# Designing a minibinder against CoxG

The target is carbon monoxide dehydrogenase subunit G (CoxG), or possibly one domain of it. The site spans helices, strands and loops, and meets a 72-residue binder with two helices.

Target sequence: MELNDEIVINAPQDRVYAALNDPEVLKQCIPGCEELIKHSDTELEAKVVLKIGPVKARFSGNVVLDQSGAPDTFSLTGQGNGGAAGHAKGGADVSLIADGDTTVLRYAAKAEIGGKLAQLGSRLIQSTAKKLAAKFFKSFAEVVNEDASVQA

Starting binder: SESRRRFFELSPRERARIFRRIMEEMLEIFKEEVLKVVREGRSPEIVRALTPFFYFILLIPLLIAYFVTSNN

Structure prediction before any mutation:
Amino acid sequence: MELNDEIVINAPQDRVYAALNDPEVLKQCIPGCEELIKHSDTELEAKVVLKIGPVKARFSGNVVLDQSGAPDTFSLTGQGNGGAAGHAKGGADVSLIADGDTTVLRYAAKAEIGGKLAQLGSRLIQSTAKKLAAKFFKSFAEVVNEDASVQA
Amino acid sequence: SESRRRFFELSPRERARIFRRIMEEMLEIFKEEVLKVVREGRSPEIVRALTPFFYFILLIPLLIAYFVTSNN
């Protein structure tokens, strides 16, 4: 499965900068995250439990951040393990391109699933996953490009 | 009255709440798709096998968004 998109961020590139920071803040971003461990400046490990309707699913995984091309590029590689249910691997390459007072973010992501049952349903699930990833970036672009309302 | 601040002026925790809200919205859509599969007589084992893949895919854009906004 492949995902490609480009968004404009209304901020100069020196404000748009890849770093692996406070894992407690990142843990708050991830629904169902029970553990998030920063093993180094470039490696995270997570354990997540999701309750989806009548189903409870567990996911563990790791991601490695490659910042060798900072501040212009970075990449993610990672894998996830759902036990006997299946596994996933993939990553993303990200480019940040300065355009005056704005930044263009381009990404190319790939993901693969394995496991017997996951492969049986993969076509429908890949279509849905692509739509959800695109909706995430649309919402992200709207939020970063609009004035945020914060109640006092 | 409500003050207006740009996203990059928010604290890291305020930004995390926004990202969490977006993730929760995506998971609600995924939950509805899962319920369709269950109602069509597909077994919970298929749902359990596919959920890690969905979540792994959603984590990619979240991590990109988090990383590019964590510079302060």

All structures and outcomes here are computed predictions, not measurements, and real binding may differ. Each step makes a mutation in the running best, initially the starting binder.

## Step 1

Does V to S at position 47 tighten the binder's hold?

Result: Seemingly not; the predicted grip stays similar. In the binder's second helix, V47 rests against target V55, which serine only grazes. That hydrophobic contact appears to contribute little.

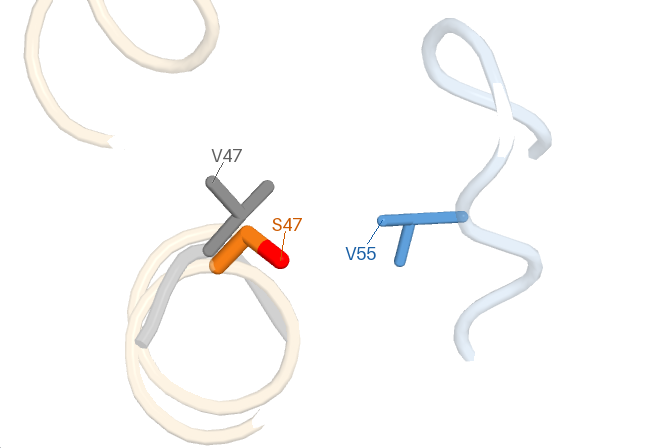
V to S at position 47 beside target V55, with the old side chain gray, the new one orange and target residues blue. Throughout, dashed lines are the polar contacts of just the one model drawn; the description keeps to bonds found in a majority of the models.

## Step 2

How does R to Y at position 13 compare with the running best?

Result: It probably matches it. This first-helix arginine hydrogen bonds to target Q28, whereas tyrosine lies against target V25 and Q28. The packing may compensate for the lost bond.

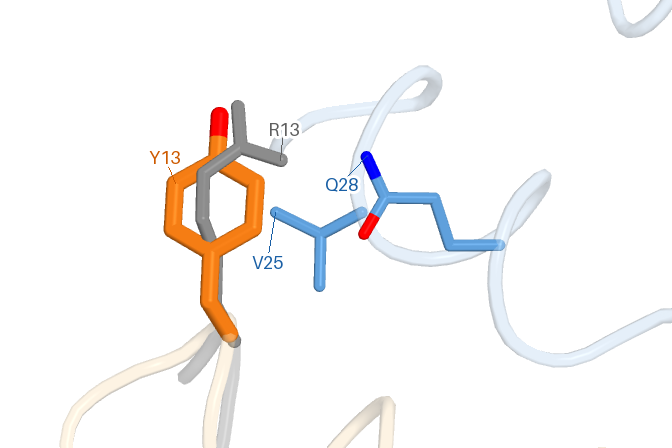
R to Y at position 13, with target V25 and Q28.

## Step 3

What is the binding outcome of F to L at position 53?

Result: No meaningful shift is predicted. In the second helix, leucine keeps the ring's contacts with target A88 and I113 and adds G86 and H87. An aromatic side chain seems unnecessary here.

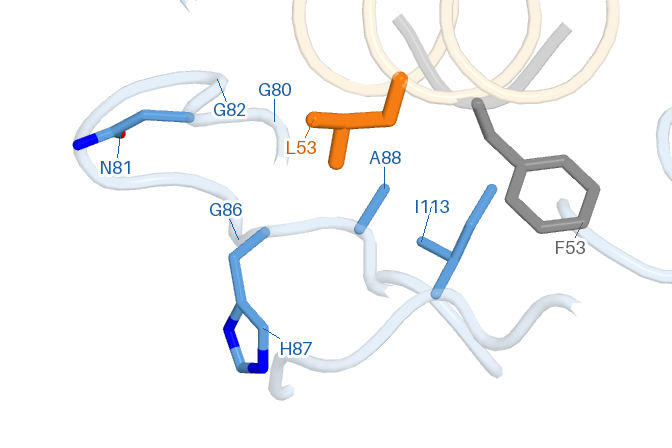
F to L at position 53, with target G86, H87, A88 and I113.

## Step 4

Would the binder bind better or worse after I to Q at position 60?

Result: Neither; predicted binding is similar. Both side chains only brush target L76, G91, A92 and A109 from the second helix. Such loose contact may explain why a polar amide is tolerated.

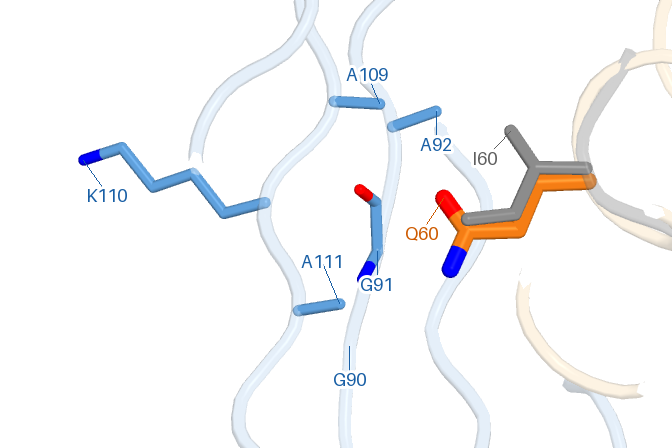
I to Q at position 60, with target G91, A92 and A109.

## Step 5

Does F to Y at position 53 give a tighter hold?

Result: Seemingly not; the modelled grip is comparable. Tyrosine retains target A88 and I113 and also reaches I125. Since leucine fares similarly, this spot appears to accept several sizeable, mostly nonpolar shapes.

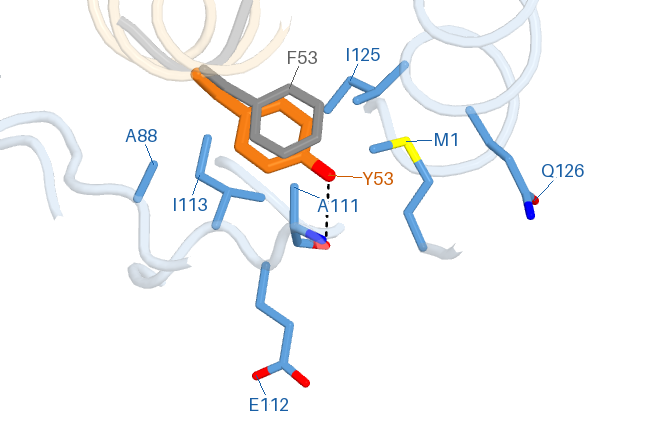
F to Y at position 53, with target A88, I113 and I125.

## Step 6

How does A to Y at position 65 fare against the running best?

Result: It probably underperforms. The second-helix alanine fits against target F136 and F140, while tyrosine keeps only F140. Binder I22 and M23 also lose target F136, suggesting that the bulky ring disrupts nearby packing. A new salt bridge from binder E25 to target K135 apparently cannot compensate.

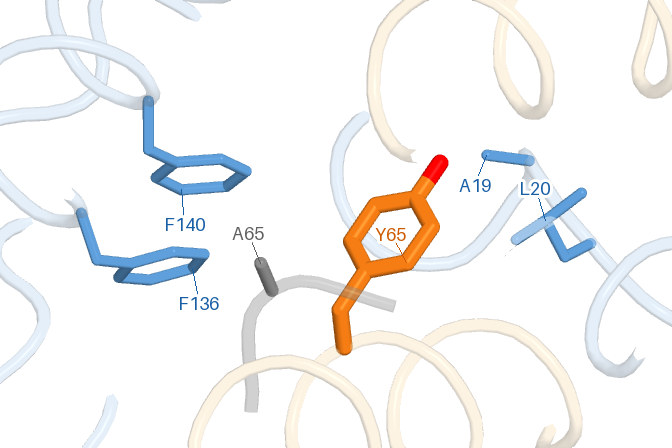
A to Y at position 65, with target F136 and F140.

## Step 7

What does E to I at position 45 do to binding?

Result: No meaningful shift is expected. Neither residue makes lasting contact with the target from this second-helix position, so the added hydrophobic surface seems to have no partner.

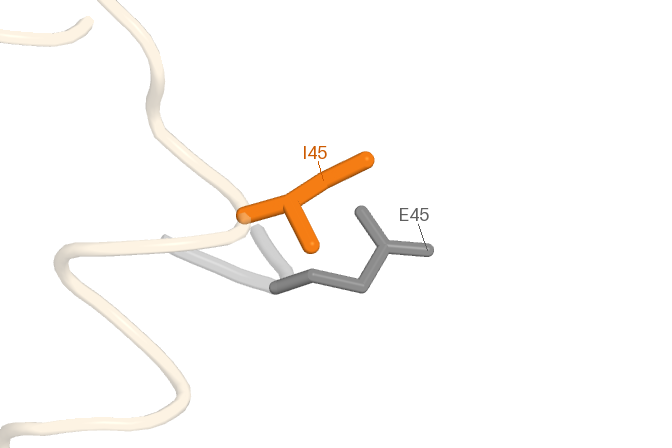
E to I at position 45, with the old binder laid onto the new pose and no target residue near enough to draw.

## Step 8

Would binding be better or worse after E to R at position 24?

Result: Neither; it is predicted to stay similar. The first-helix glutamate leans on target P31, which arginine scarcely reaches. Proline is uncharged, which may be why reversing the charge matters little.

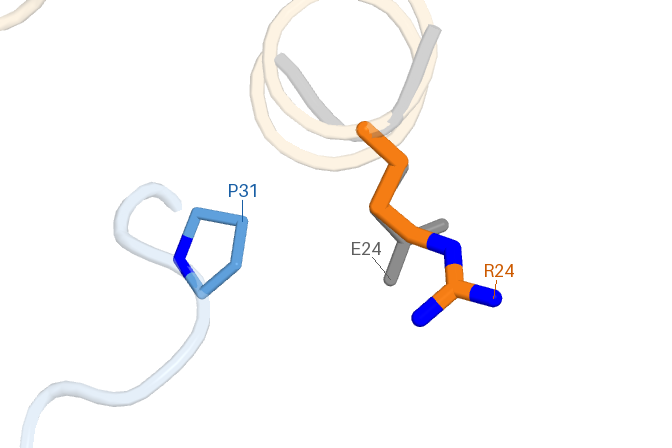
E to R at position 24, with target P31.

## Step 9

Does I to F at position 64 strengthen the hold?

Result: Seemingly not; the predicted grip loosens. In the second helix, isoleucine nestles among target V94, L105, Y107 and F137. Phenylalanine leaves them all for target L76, and binder M23, F54 and P61 lose contacts too. The rigid ring probably fits poorly where the branched chain sat, although both are hydrophobic.

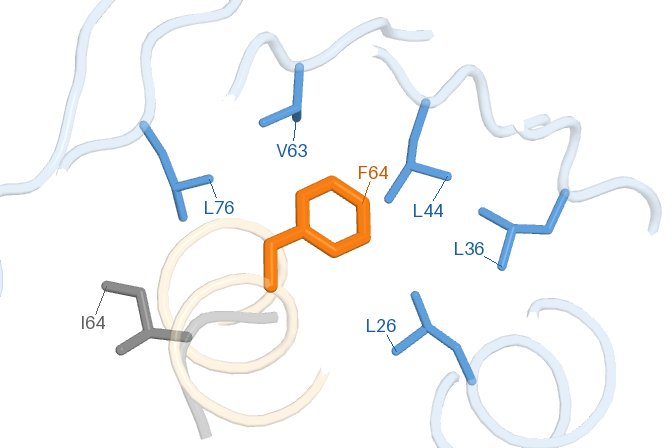
I to F at position 64, with the old binder laid onto the new pose near target L26, V63 and L76.

## Step 10

How does V to I at position 68 compare with the running best?

Result: It probably performs alike. Near the second helix's end, isoleucine keeps target F74, L105 and F140 and adds V16 and L96. However, the backbone hydrogen bond with target Y17 disappears, perhaps cancelling the extra packing.

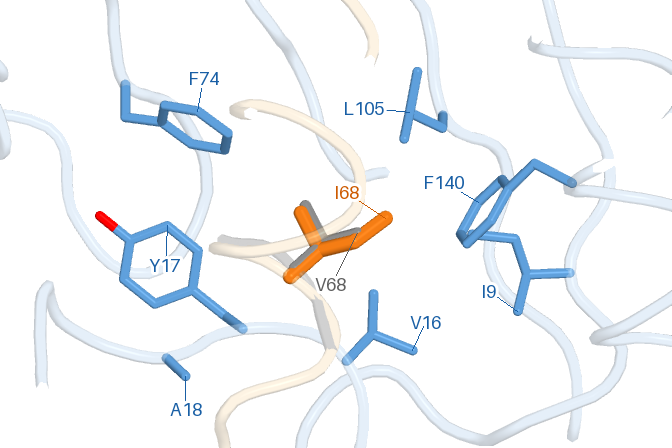
V to I at position 68, with target V16, Y17, F74, L105 and F140.

## Step 11

What is the binding outcome of L to F at position 10?

Result: No real change is predicted. This loop leucine only skims target V150, and phenylalanine finds no stable partner. The position seems peripheral.

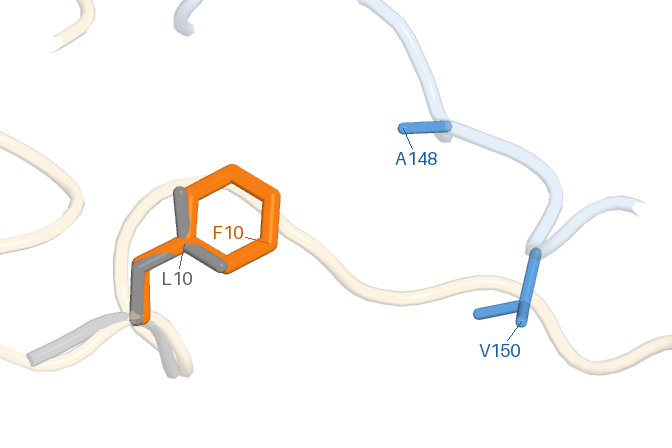
L to F at position 10, with target A148 and V150.

## Step 12

Would the binder bind better or worse after S to E at position 3?

Result: Neither, according to the prediction. Glutamate in the opening loop gains a backbone hydrogen bond with target V150, while binder S70 loses its bond to target A19. Bonds near chain ends compete with water and may be worth little.

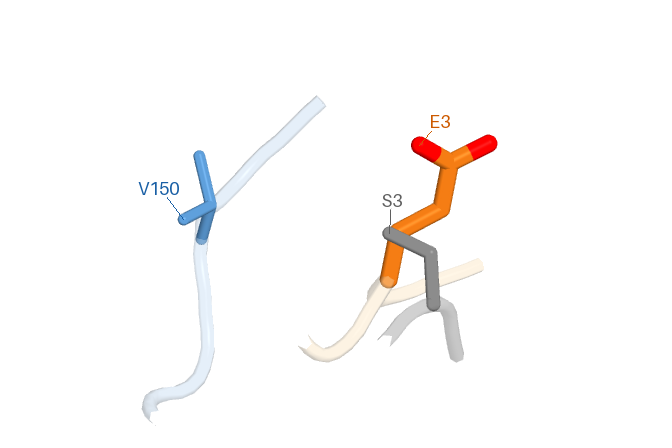
S to E at position 3, with target V150.

## Step 13

Does the binder hold on more tightly with R to L at position 20?

Result: Seemingly not; the computed grip stays similar. Leucine gives up arginine's hydrogen bond to the backbone of target Q28 but still meets C29 and P31. Nonpolar contact may suffice at this first-helix position.

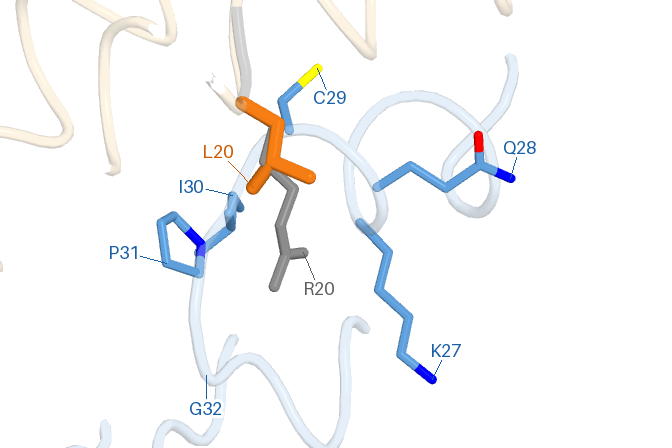
R to L at position 20, with target Q28, C29 and P31.

## Step 14

How does Y to K at position 66 measure up to the running best?

Result: It probably falls short. The second-helix tyrosine touches target L26 and hydrogen bonds to the backbone of D22. Lysine instead meets target L20 and L65, with a backbone bond to L20, and contacts shift elsewhere. Placing a charge among leucines is a plausible cost, as is losing the ring.

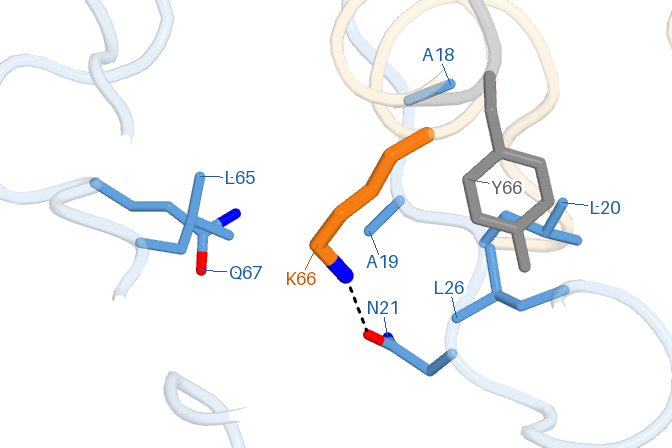
Y to K at position 66, with target L20, L26 and L65.

## Step 15

What happens to binding with S to N at position 70?

Result: No meaningful shift is predicted. In the closing loop, serine hydrogen bonds to target A19 and N21, whereas asparagine merely brushes N21. Those bonds may be dispensable, or offset by a new one from binder K31 to the backbone of target K51. The starting binder remains the running best.

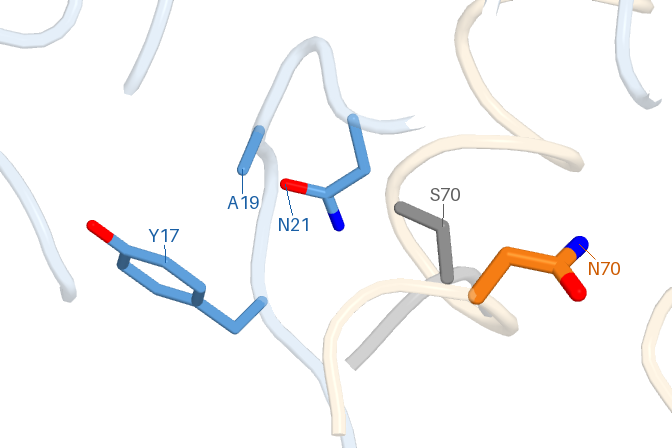
S to N at position 70, with target A19 and N21.

## Step 16

Would the binder bind better or worse after P to I at position 52?

Result: Better, by prediction. Proline contacts target F59 and G82, while isoleucine lies against A57 and F59 on a target strand. Its branched chain may cover this nonpolar surface better, and it restores a backbone NH that could steady the second helix. The mutation is carried forward.

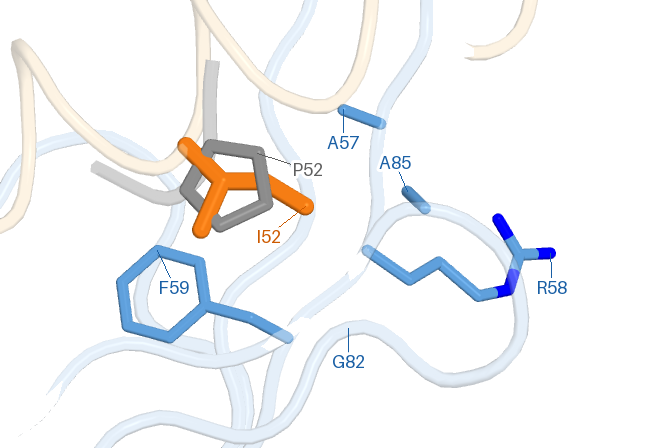
P to I at position 52, with target A57, F59 and G82.

## Step 17

Does L to F at position 50 tighten the hold?

Result: Seemingly yes; predicted binding improves. In the second helix, leucine touches target L117 and I125, whereas phenylalanine touches L117 and L120. Binder R42 and I46 also gain target L120 and Q119, respectively, though some other contacts lapse. The broader ring may help seat the binder along this target helix. This variant becomes the running best.

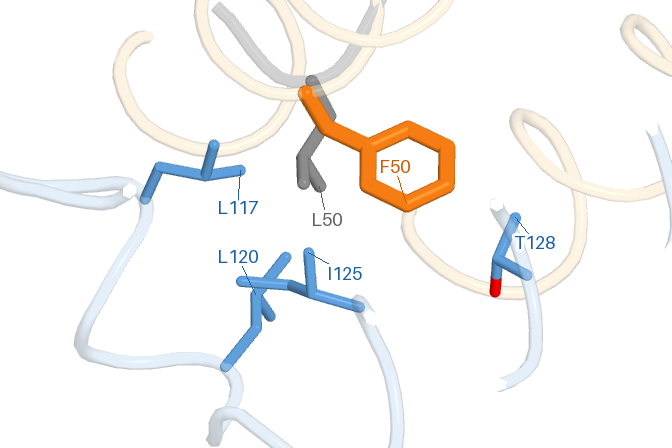
L to F at position 50, with target L117, L120 and I125.

## Step 18

How does P to F at position 61 compare with the running best?

Result: It probably outperforms it. Phenylalanine keeps proline's contacts with target F136 and F137 and extends to L3, L132 and A133, although binder M23 and L62 lose target F136. The ring likely fills hydrophobic space, and removing proline may also favor the second helix; this step cannot separate the effects. The mutation is kept.

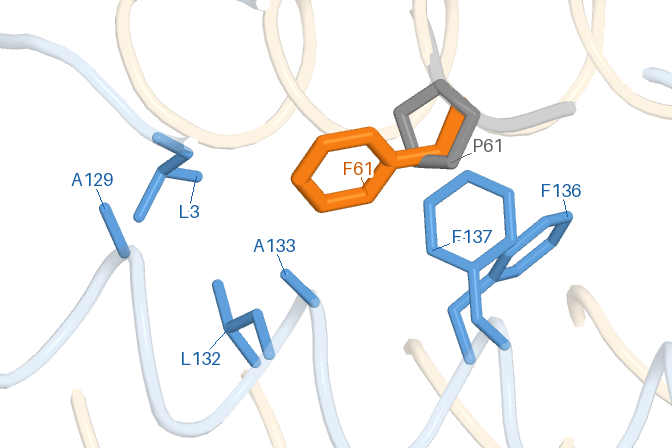
P to F at position 61, with target L3, L132, A133, F136 and F137.

## Step 19

What is the binding outcome of L to V at position 59?

Result: No meaningful shift is expected. The second-helix leucine reaches target I30 and F59, while the shorter valine only grazes I30. The contacts do not explain why this loss is tolerated. Leucine stays.

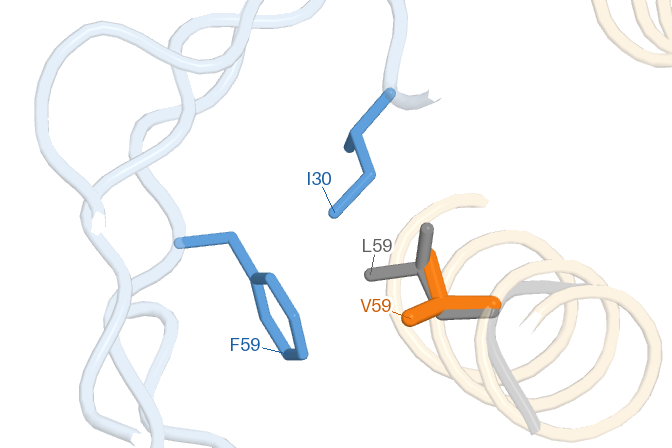
L to V at position 59, with target I30 and F59.

## The overall best design

The best design combines P to I at position 52, L to F at position 50 and P to F at position 61. It is predicted to bind far better than the start, and its interface is modelled with confidence.

Final binder: SESRRRFFELSPRERARIFRRIMEEMLEIFKEEVLKVVREGRSPEIVRAFTIFFYFILLIFLLIAYFVTSNN

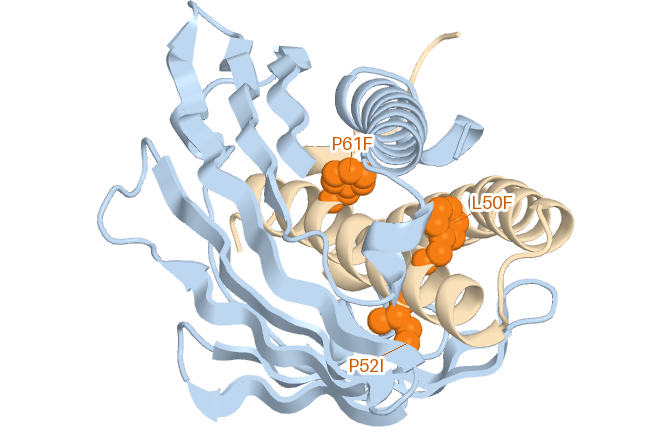
The final complex, with the target pale blue, the binder pale orange and the mutated side chains as orange spheres.

## What CoxG wants from a binder

The predictions favor a closely fitting hydrophobic second helix. They prefer phenylalanine at binder position 50, against target L117 and L120, and at position 61, among target L3, L132, F136 and F137. Isoleucine is favored over proline at 52, although its partner in the final model is target A85, so its benefit may owe more to the helix than to a particular contact.

The predictions also favor keeping a branched isoleucine at binder position 64, a small alanine at 65 and tyrosine at 66. Position 53 accepts phenylalanine, leucine or tyrosine. Binder F54, Y55, F56 and F67 contact the target broadly, as does first-helix M26, but these are untested.

The changes to avoid, by prediction, are phenylalanine at 64, tyrosine at 65 and lysine at 66. The mutations tried in the terminal loops and at charged first-helix positions offer no expected gain.